Designing a nanobody against clostridial thioredoxin

The target is thioredoxin from Clostridia: MIAMNSETFNQHVSAGERDVLVEFWAPWCVYCRRIAPALERVAEQYEGALAIGTVNIDEEPLLAAREQIEVIPTLILYRNGKALGSIVAPESKARIEEFIRQTRGA

The starting nanobody, numbered sequentially along its chain, is: EVQLQASGGGLVQPGGSLRLSCAASGITSNIVLQSWYRQAPGKQREVVATITRDGKTKYQDSVEGRFTISRDMAKNTVYLQMNSLKPEDTAVYFCNAWFGSDPSVSYWGQGTQVTVSS

Predicted starting complex, target first:
Amino acid sequence: MIAMNSETFNQHVSAGERDVLVEFWAPWCVYCRRIAPALERVAEQYEGALAIGTVNIDEEPLLAAREQIEVIPTLILYRNGKALGSIVAPESKARIEEFIRQTRGA
Amino acid sequence: EVQLQASGGGLVQPGGSLRLSCAASGITSNIVLQSWYRQAPGKQREVVATITRDGKTKYQDSVEGRFTISRDMAKNTVYLQMNSLKPEDTAVYFCNAWFGSDPSVSYWGQGTQVTVSS
Repeated sequence: MIAMNSETFNQHVSAGERDVLVEFWAPWCVYCRRIAPALERVAEQYEGALAIGTVNIDEEPLLAAREQIEVIPTLILYRNGKALGSIVAPESKARIEEFIRQTRGA
Repeated sequence: EVQLQASGGGLVQPGGSLRLSCAASGITSNIVLQSWYRQAPGKQREVVATITRDGKTKYQDSVEGRFTISRDMAKNTVYLQMNSLKPEDTAVYFCNAWFGSDPSVSYWGQGTQVTVSS
């Protein structure tokens, strides 16, 4: 998984050729820490097919505001710089996988 | 219930100063990230300054050096000192606070109007 700042977010999301899944999170977010192992397993499963990044909203508050994040964890799937869909507070690896499949197939 | 109340807006001449306040009430021990946003007519709301619980600040480029975010943790109040104000700073200013709830959510205050004109 790629820890993103504004520059690396633009490189992968805006200029990138692959779909990108981005998690918005923070160190003080208990839910975010609880789902982190599930997201890491998803990243291993989709290696090569889907770029997966993280944005720490404590370190990147301007980016989080620009992407209109009001709840964390929020995962957004991007294609060609545009958000295809988002999911708030997924509870499991299976739910994250379902979100990816439904959003990429739409 | 958490409530945020922004105040301190008004009419000021270019080059002037204003100090905005945002007081939080309710369950406030979990406030972890606080921000000031602004929205000019016909434009999208934008963040101008943020402060973390440990006091780290970040600013939008257009206000850096002119605006200062600060807070009084004992009063659960965040401030925005706005110096060297310009007509382009005219906007409704909003405060926003993140809480360490599960999942974590942010809350908005009511806006306060800042008008910079001669």

All structures and binding outcomes described here are computed predictions, and none is a laboratory measurement.

Q: The starting design is the first parent. In its CDR3, Phe99 grazes target Trp28, Asp102 touches target Tyr31 and forms a salt bridge with Arg34, and Ser106 shares a backbone hydrogen bond with target Glu70. What do F99P, D102E and S106N do together?

A: The candidate ranks lower, so the parent stays. Glu102 keeps the salt bridge but shifts to target Val30, and Asn106 keeps the backbone bond. Binder Pro103 loses target Ala89, and binder Trp108 its hydrogen bond to Glu70, suggesting a displaced loop.

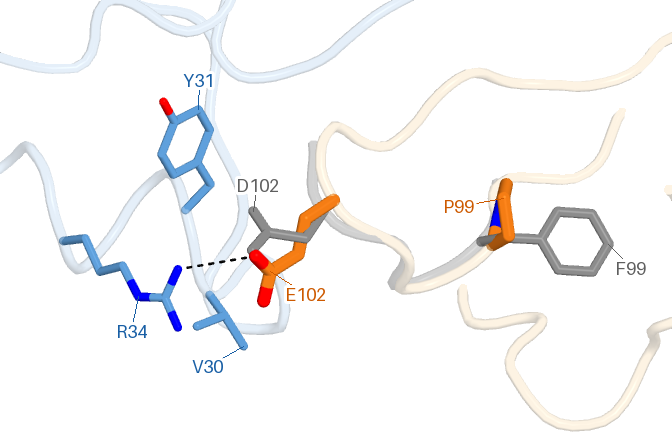
D102E and F99P near target Val30, Tyr31 and Arg34, with old side chains gray, new ones orange and target residues blue. Here and below, any dashes link polar atoms that lie close in one sampled model; some don't hold up in repeat predictions, and the text doesn't count them.

Q: Binder Val105 rests against target Val71. What if V105K is combined with D102F and S106Y, at the positions bonded to target Arg34 and Glu70?

A: This is predicted to bind worse and is dropped. Its placement on the target is too uncertain for contacts to explain why.

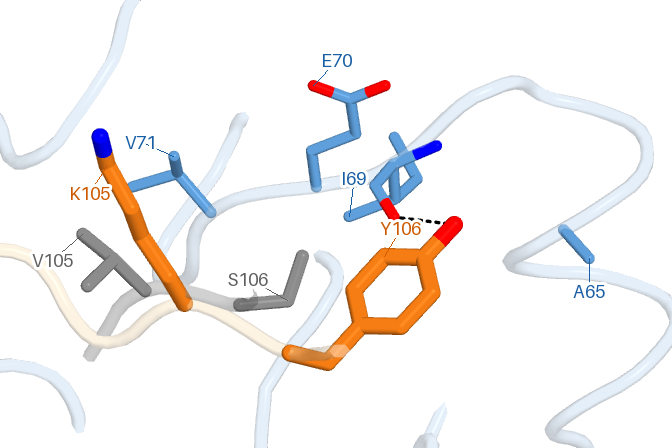
S106Y and V105K with target Ala65, Ile69, Glu70 and Val71.

Q: In CDR2, Thr50 touches target Pro61 and Tyr59 just reaches target Leu62. How do T50I and Y59F fare alongside the CDR3 changes F99W and S106R?

A: They rank worse and are not kept. No reliable bound arrangement emerges, so the cause remains open.

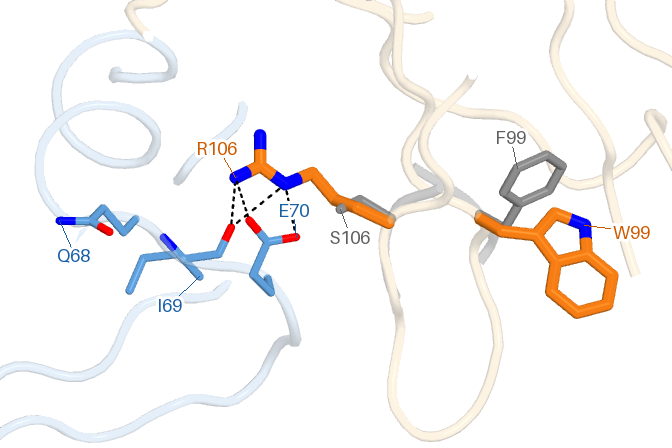
S106R and F99W with target Gln68, Ile69 and Glu70.

Q: Val32 in CDR1 lies against target Trp28. What follows from V32R alone?

A: The candidate is predicted to bind far better and becomes the parent. Arg32 still meets Trp28, while binder Leu33 gains target Pro61 and binder Lys58 shifts its packing from target Glu59 to Leu62. A long side chain with a polar tip may cover the indole ring better than short, branched valine.

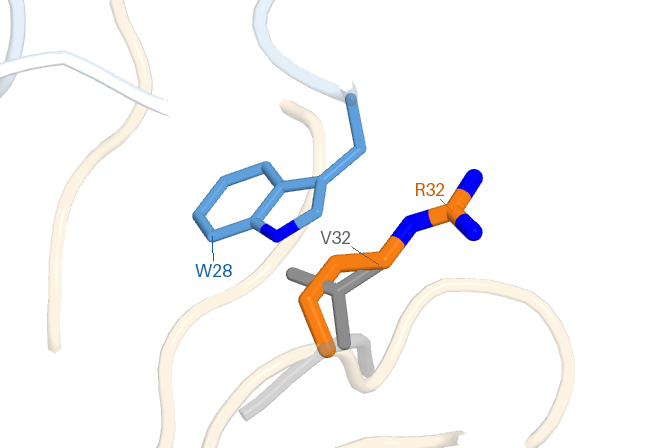
V32R beside target Trp28.

Q: Binder Trp98 contacts target Trp28, Ile57 and the stretch from Ile69 to Ile72. What is the effect of W98L?

A: It gives a poorer predicted binder, and Trp98 stays. Leu98 reaches only Trp28, and binder Leu33 loses Ile57. Leucine is hydrophobic too, but apparently too small to span this largely nonpolar patch.

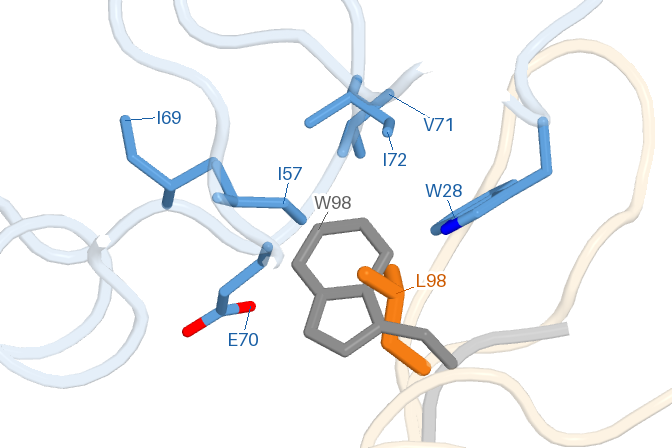
W98L among target Trp28, Ile57 and Ile69 to Ile72.

Q: Binder Ser106 bonds to target Glu70 through the backbone. How does S106Y do on its own?

A: It ranks far lower and is discarded. Tyr106 leans on Glu70, but the backbone bond is gone, as are the contacts of binder Lys58 with target Leu62 and binder Pro103 with target Tyr31. The bulky ring probably pushes the main chains out of alignment.

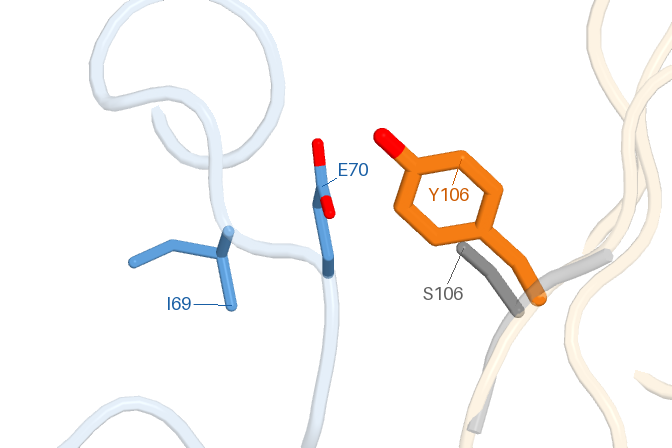
S106Y next to target Ile69 and Glu70.

Q: Binder Arg32 touches target Trp28, binder Lys56 forms a salt bridge with target Glu59, and binder Pro103 sits among target Tyr31, Val71 and Ala89. What comes of R32S, K56Y and P103E?

A: Predicted binding is far worse, and the parent stands. Ser32 still touches Trp28, but neither Tyr56 nor Glu103 holds a lasting contact. A carboxylate plausibly suits the nonpolar surroundings of position 103 poorly, though the other changes may share the blame.

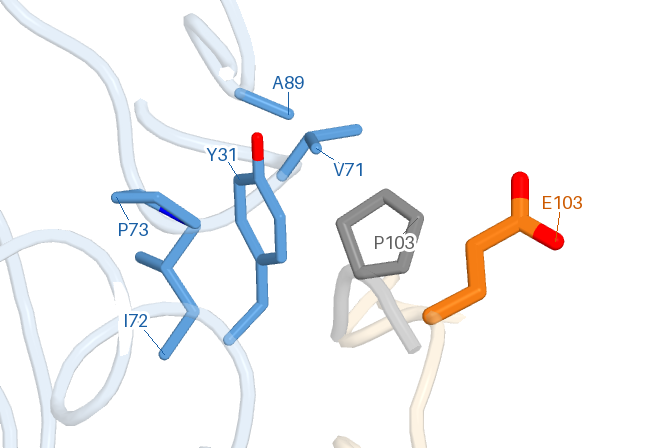
P103E with target Tyr31, Val71, Ile72, Pro73 and Ala89.

Q: Binder Lys58 hydrogen-bonds to the backbone of target Glu59 and lies along Pro61 and Leu62. Where does K58N rank?

A: About level with the parent, which is retained. Asn58 keeps the packing without the hydrogen bond, so that bond seems to contribute little.

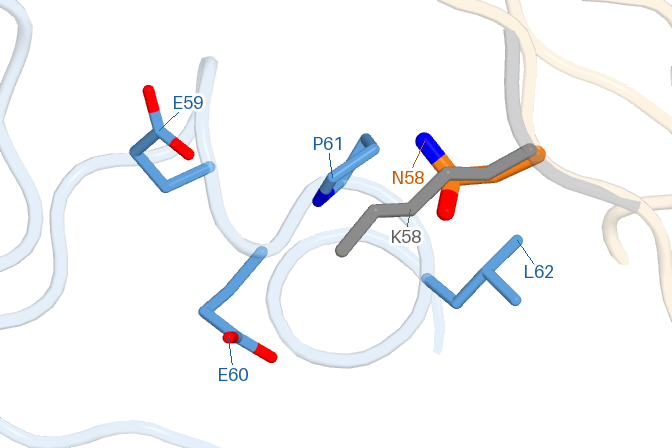
K58N beside target Glu59 to Leu62.

Q: Binder Thr50 and Thr52 touch target Pro61 and Asp58, respectively. What happens when T50Y and T52L join P103L, at the position facing target Tyr31, Val71 and Ala89?

A: The candidate ranks far worse and is set aside. Tyr50 adds a hydrogen bond to the Pro61 backbone and contact with target Leu62, but binder Leu33 and Lys58 lose those same partners. Leu52 keeps Asp58, while Leu103 retains only Val71. The tyrosine may simply displace its neighbors, although its effect is not isolated.

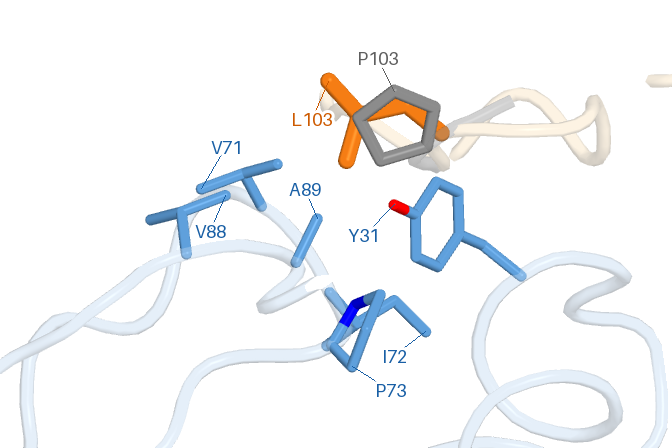
P103L with target Tyr31, Val71, Val88 and Ala89.

Q: Binder Val105 makes a nonpolar contact with target Val71. What does V105R do?

A: It is predicted to bind worse, so valine remains. Arg105 only brushes target Glu70 and Val71, forming no salt bridge, and binder Pro103 loses target Val71 and Ala89. The compact valine likely helps seat this part of CDR3.

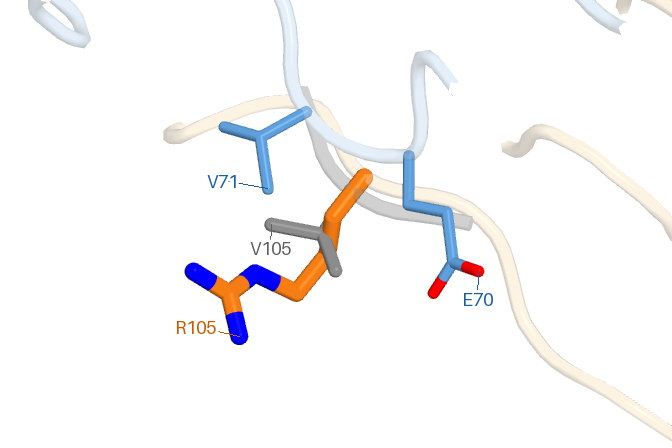
V105R near target Glu70 and Val71.

Q: Binder Leu33 touches target Ile57 and Pro61. How does L33W fare with K58H and V105M, at the positions meeting the target's Glu59 to Leu62 region and Val71?

A: This is a far poorer predicted binder and is not adopted. Trp33 and Met105 keep their predecessors' partners, His58 holds only Pro61, and binder Pro103 loses target Tyr31 and Ala89. Larger side chains may be shifting the nanobody, but no single change can be blamed.

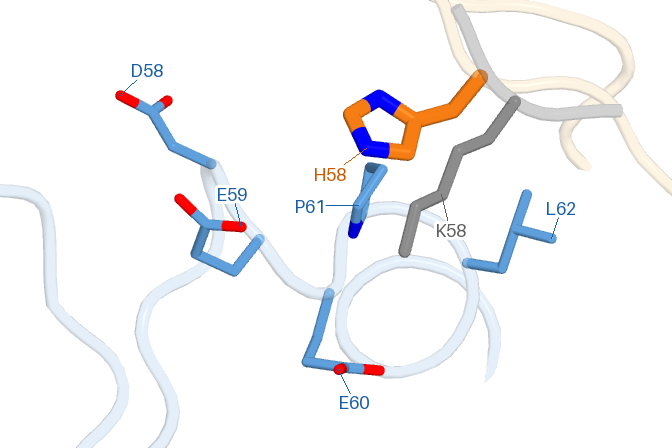
K58H alongside target Asp58 to Leu62.

Q: Binder Pro103 contacts target Tyr31, Val71 and Ala89. What about P103F alone?

A: It ranks lower, leaving the parent in place. Phe103 keeps those partners and adds target Val88. Next door, binder Asp102 gains a backbone bond to Tyr31 but loses its salt bridge to target Arg34, so accommodating the ring may cost more than it brings.

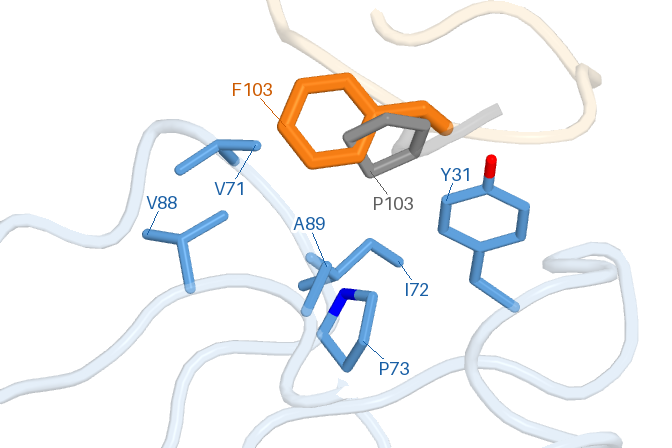
P103F among target Tyr31, Val71, Val88 and Ala89.

Q: Binder Arg32 rests on target Trp28. How does R32Q compare?

A: The two rank about the same, and arginine is kept. Gln32 also rests on Trp28, which suggests that the gain over valine comes from length or polarity and does not require a positive charge.

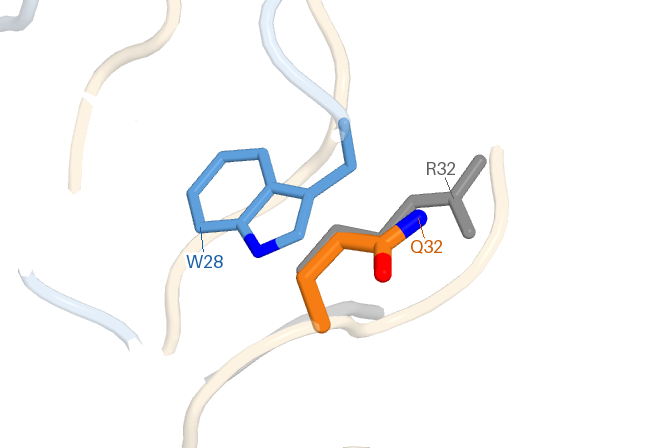
R32Q beside target Trp28.

Q: Binder Gly100 has no lasting contact, Pro103 meets target Tyr31, Val71 and Ala89, and binder Ser104 touches target Trp28 and Ile72, bonding to the latter's backbone. What do G100A, P103I and S104A yield?

A: The candidate ranks higher and becomes the parent. Ala100 reaches Trp28, Ile103 holds Tyr31 and Ala89, and Ala104 preserves serine's contacts. New backbone hydrogen bonds join binder Ser101 to target Val30, and binder Asp102 to Val30 and Tyr31. Together the changes appear to settle CDR3 against the target's main chain.

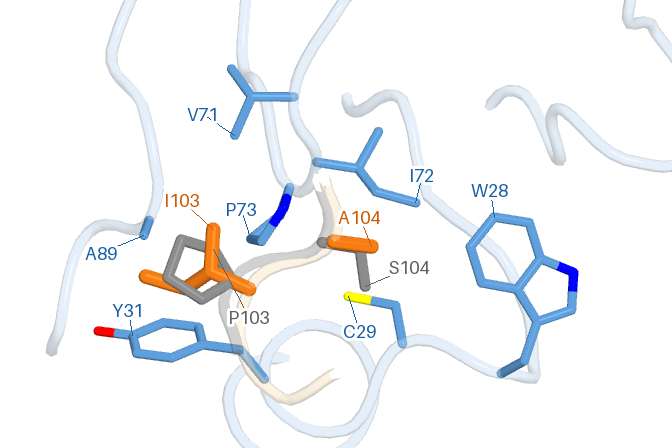
S104A and P103I with target Trp28, Tyr31, Ile72 and Ala89.

Q: In this parent, Trp98 still spans target Trp28, Ile57 and Ile69 to Ile72. What results from W98K?

A: It is predicted to bind far worse and is rejected. The complex cannot be modelled with confidence, but trading a broad ring for a charged chain in a nonpolar site is a likely cause.

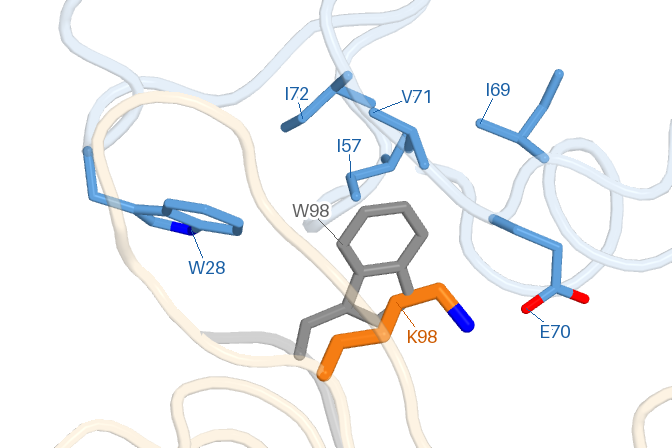
W98K with target Trp28, Ile57 and Ile69 to Ile72.

Q: Binder Phe99 makes only glancing contact with target Trp28. How does F99L rank?

A: Essentially level, so the parent is unchanged. Leu99 is just as peripheral, and binder Ala100 loses its contact with Trp28 at no evident cost.

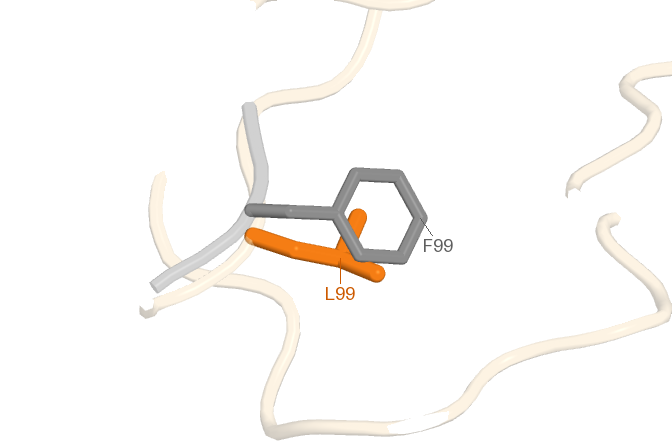
F99L, with no target residue close enough to be drawn.

Q: Binder Asn30 has no stable partner, Leu33 touches target Ile57 and Pro61, and binder Lys56 pairs with target Glu59. What if N30R, L33I and K56S accompany F99L?

A: This candidate is a better predicted binder, and all its changes carry forward. Ile33 adds target Trp28 to leucine's contacts, and binder Ser101 gains a backbone bond to Trp28. Arg30 and Ser56 make no lasting contact, so the Glu59 salt bridge looks dispensable. L33I is a plausible contributor, but it is not tested alone.

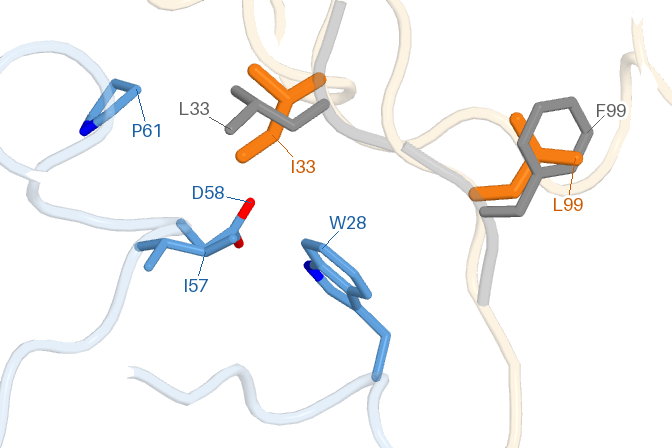
L33I and F99L with target Trp28, Ile57, Asp58 and Pro61.

Q: Binder Tyr59 skims target Leu62, and binder Trp98 fills the patch beside target Trp28. Binder Asp102 bonds to target Val30, Tyr31 and Arg34, while binder Ile103 touches target Tyr31 and Ala89. What do Y59M, W98I, D102F and I103L do?

A: They rank worse, and the parent is kept. Ile98 reaches only Trp28, Phe102 lies against Arg34 without a salt bridge, and binder Ser101 loses its backbone bonds. Met59 and Leu103 keep the earlier contacts. Shrinking residue 98 probably contributes, as it does in W98L.

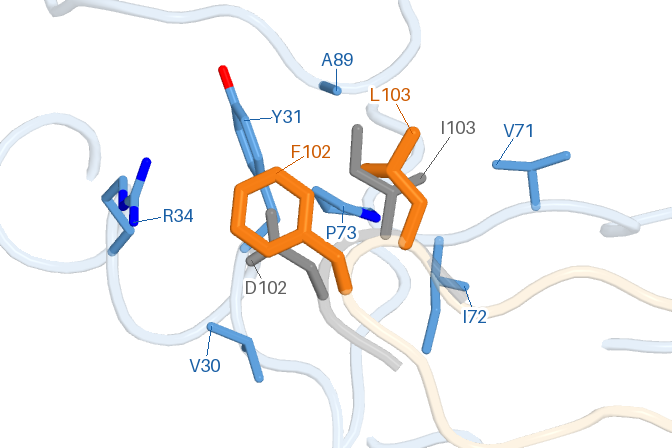
D102F and I103L with target Val30, Tyr31, Arg34 and Ala89.

The best design overall carries N30R, V32R, L33I, K56S, F99L, G100A, P103I and S104A. It ranks far higher than the start, and its interface is predicted with confidence.

Its sequence is: EVQLQASGGGLVQPGGSLRLSCAASGITSRIRIQSWYRQAPGKQREVVATITRDGSTKYQDSVEGRFTISRDMAKNTVYLQMNSLKPEDTAVYFCNAWLASDIAVSYWGQGTQVTVSS

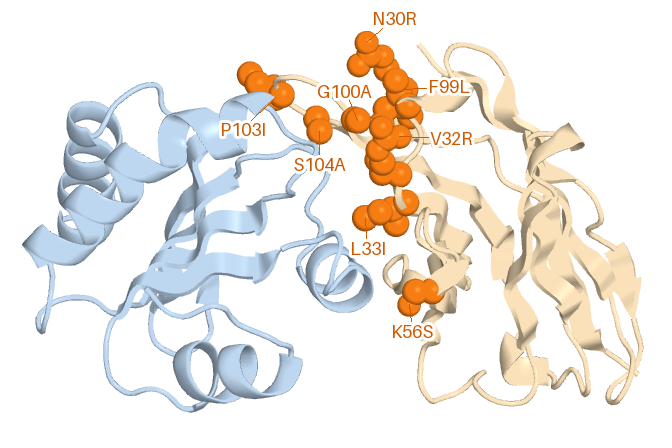
The whole final complex, with the target pale blue, the binder pale orange and side chains that differ from the start as orange spheres.

The predictions favor a binder that surrounds the target's Trp28 and covers the nonpolar patch from Ile57 across to Ile69, Val71 and Ile72. Tryptophan at binder position 98 spans this surface, and every candidate replacing it ranks lower. Position 32 favors a long polar side chain, either arginine or glutamine, and position 33 is well served by a branched aliphatic one.

They also favor a CDR3 whose backbone bonds to the target at Trp28, Val30, Tyr31, Glu70 and Ile72. In the binder, that goes with alanines at 100 and 104 combined with isoleucine at 103, aspartate at 102 facing target Arg34, compact valine at 105 and small serine at 106. The ring of binder Phe99 and the polar bonds of binder Lys56 and Lys58 appear to matter less.

The changes to avoid, by these predictions, are a smaller or charged residue at binder position 98, an aromatic ring at 103 or 106, and arginine at 105. A larger side chain that adds a contact can still rank lower when a neighboring salt bridge or backbone bond is lost along the way.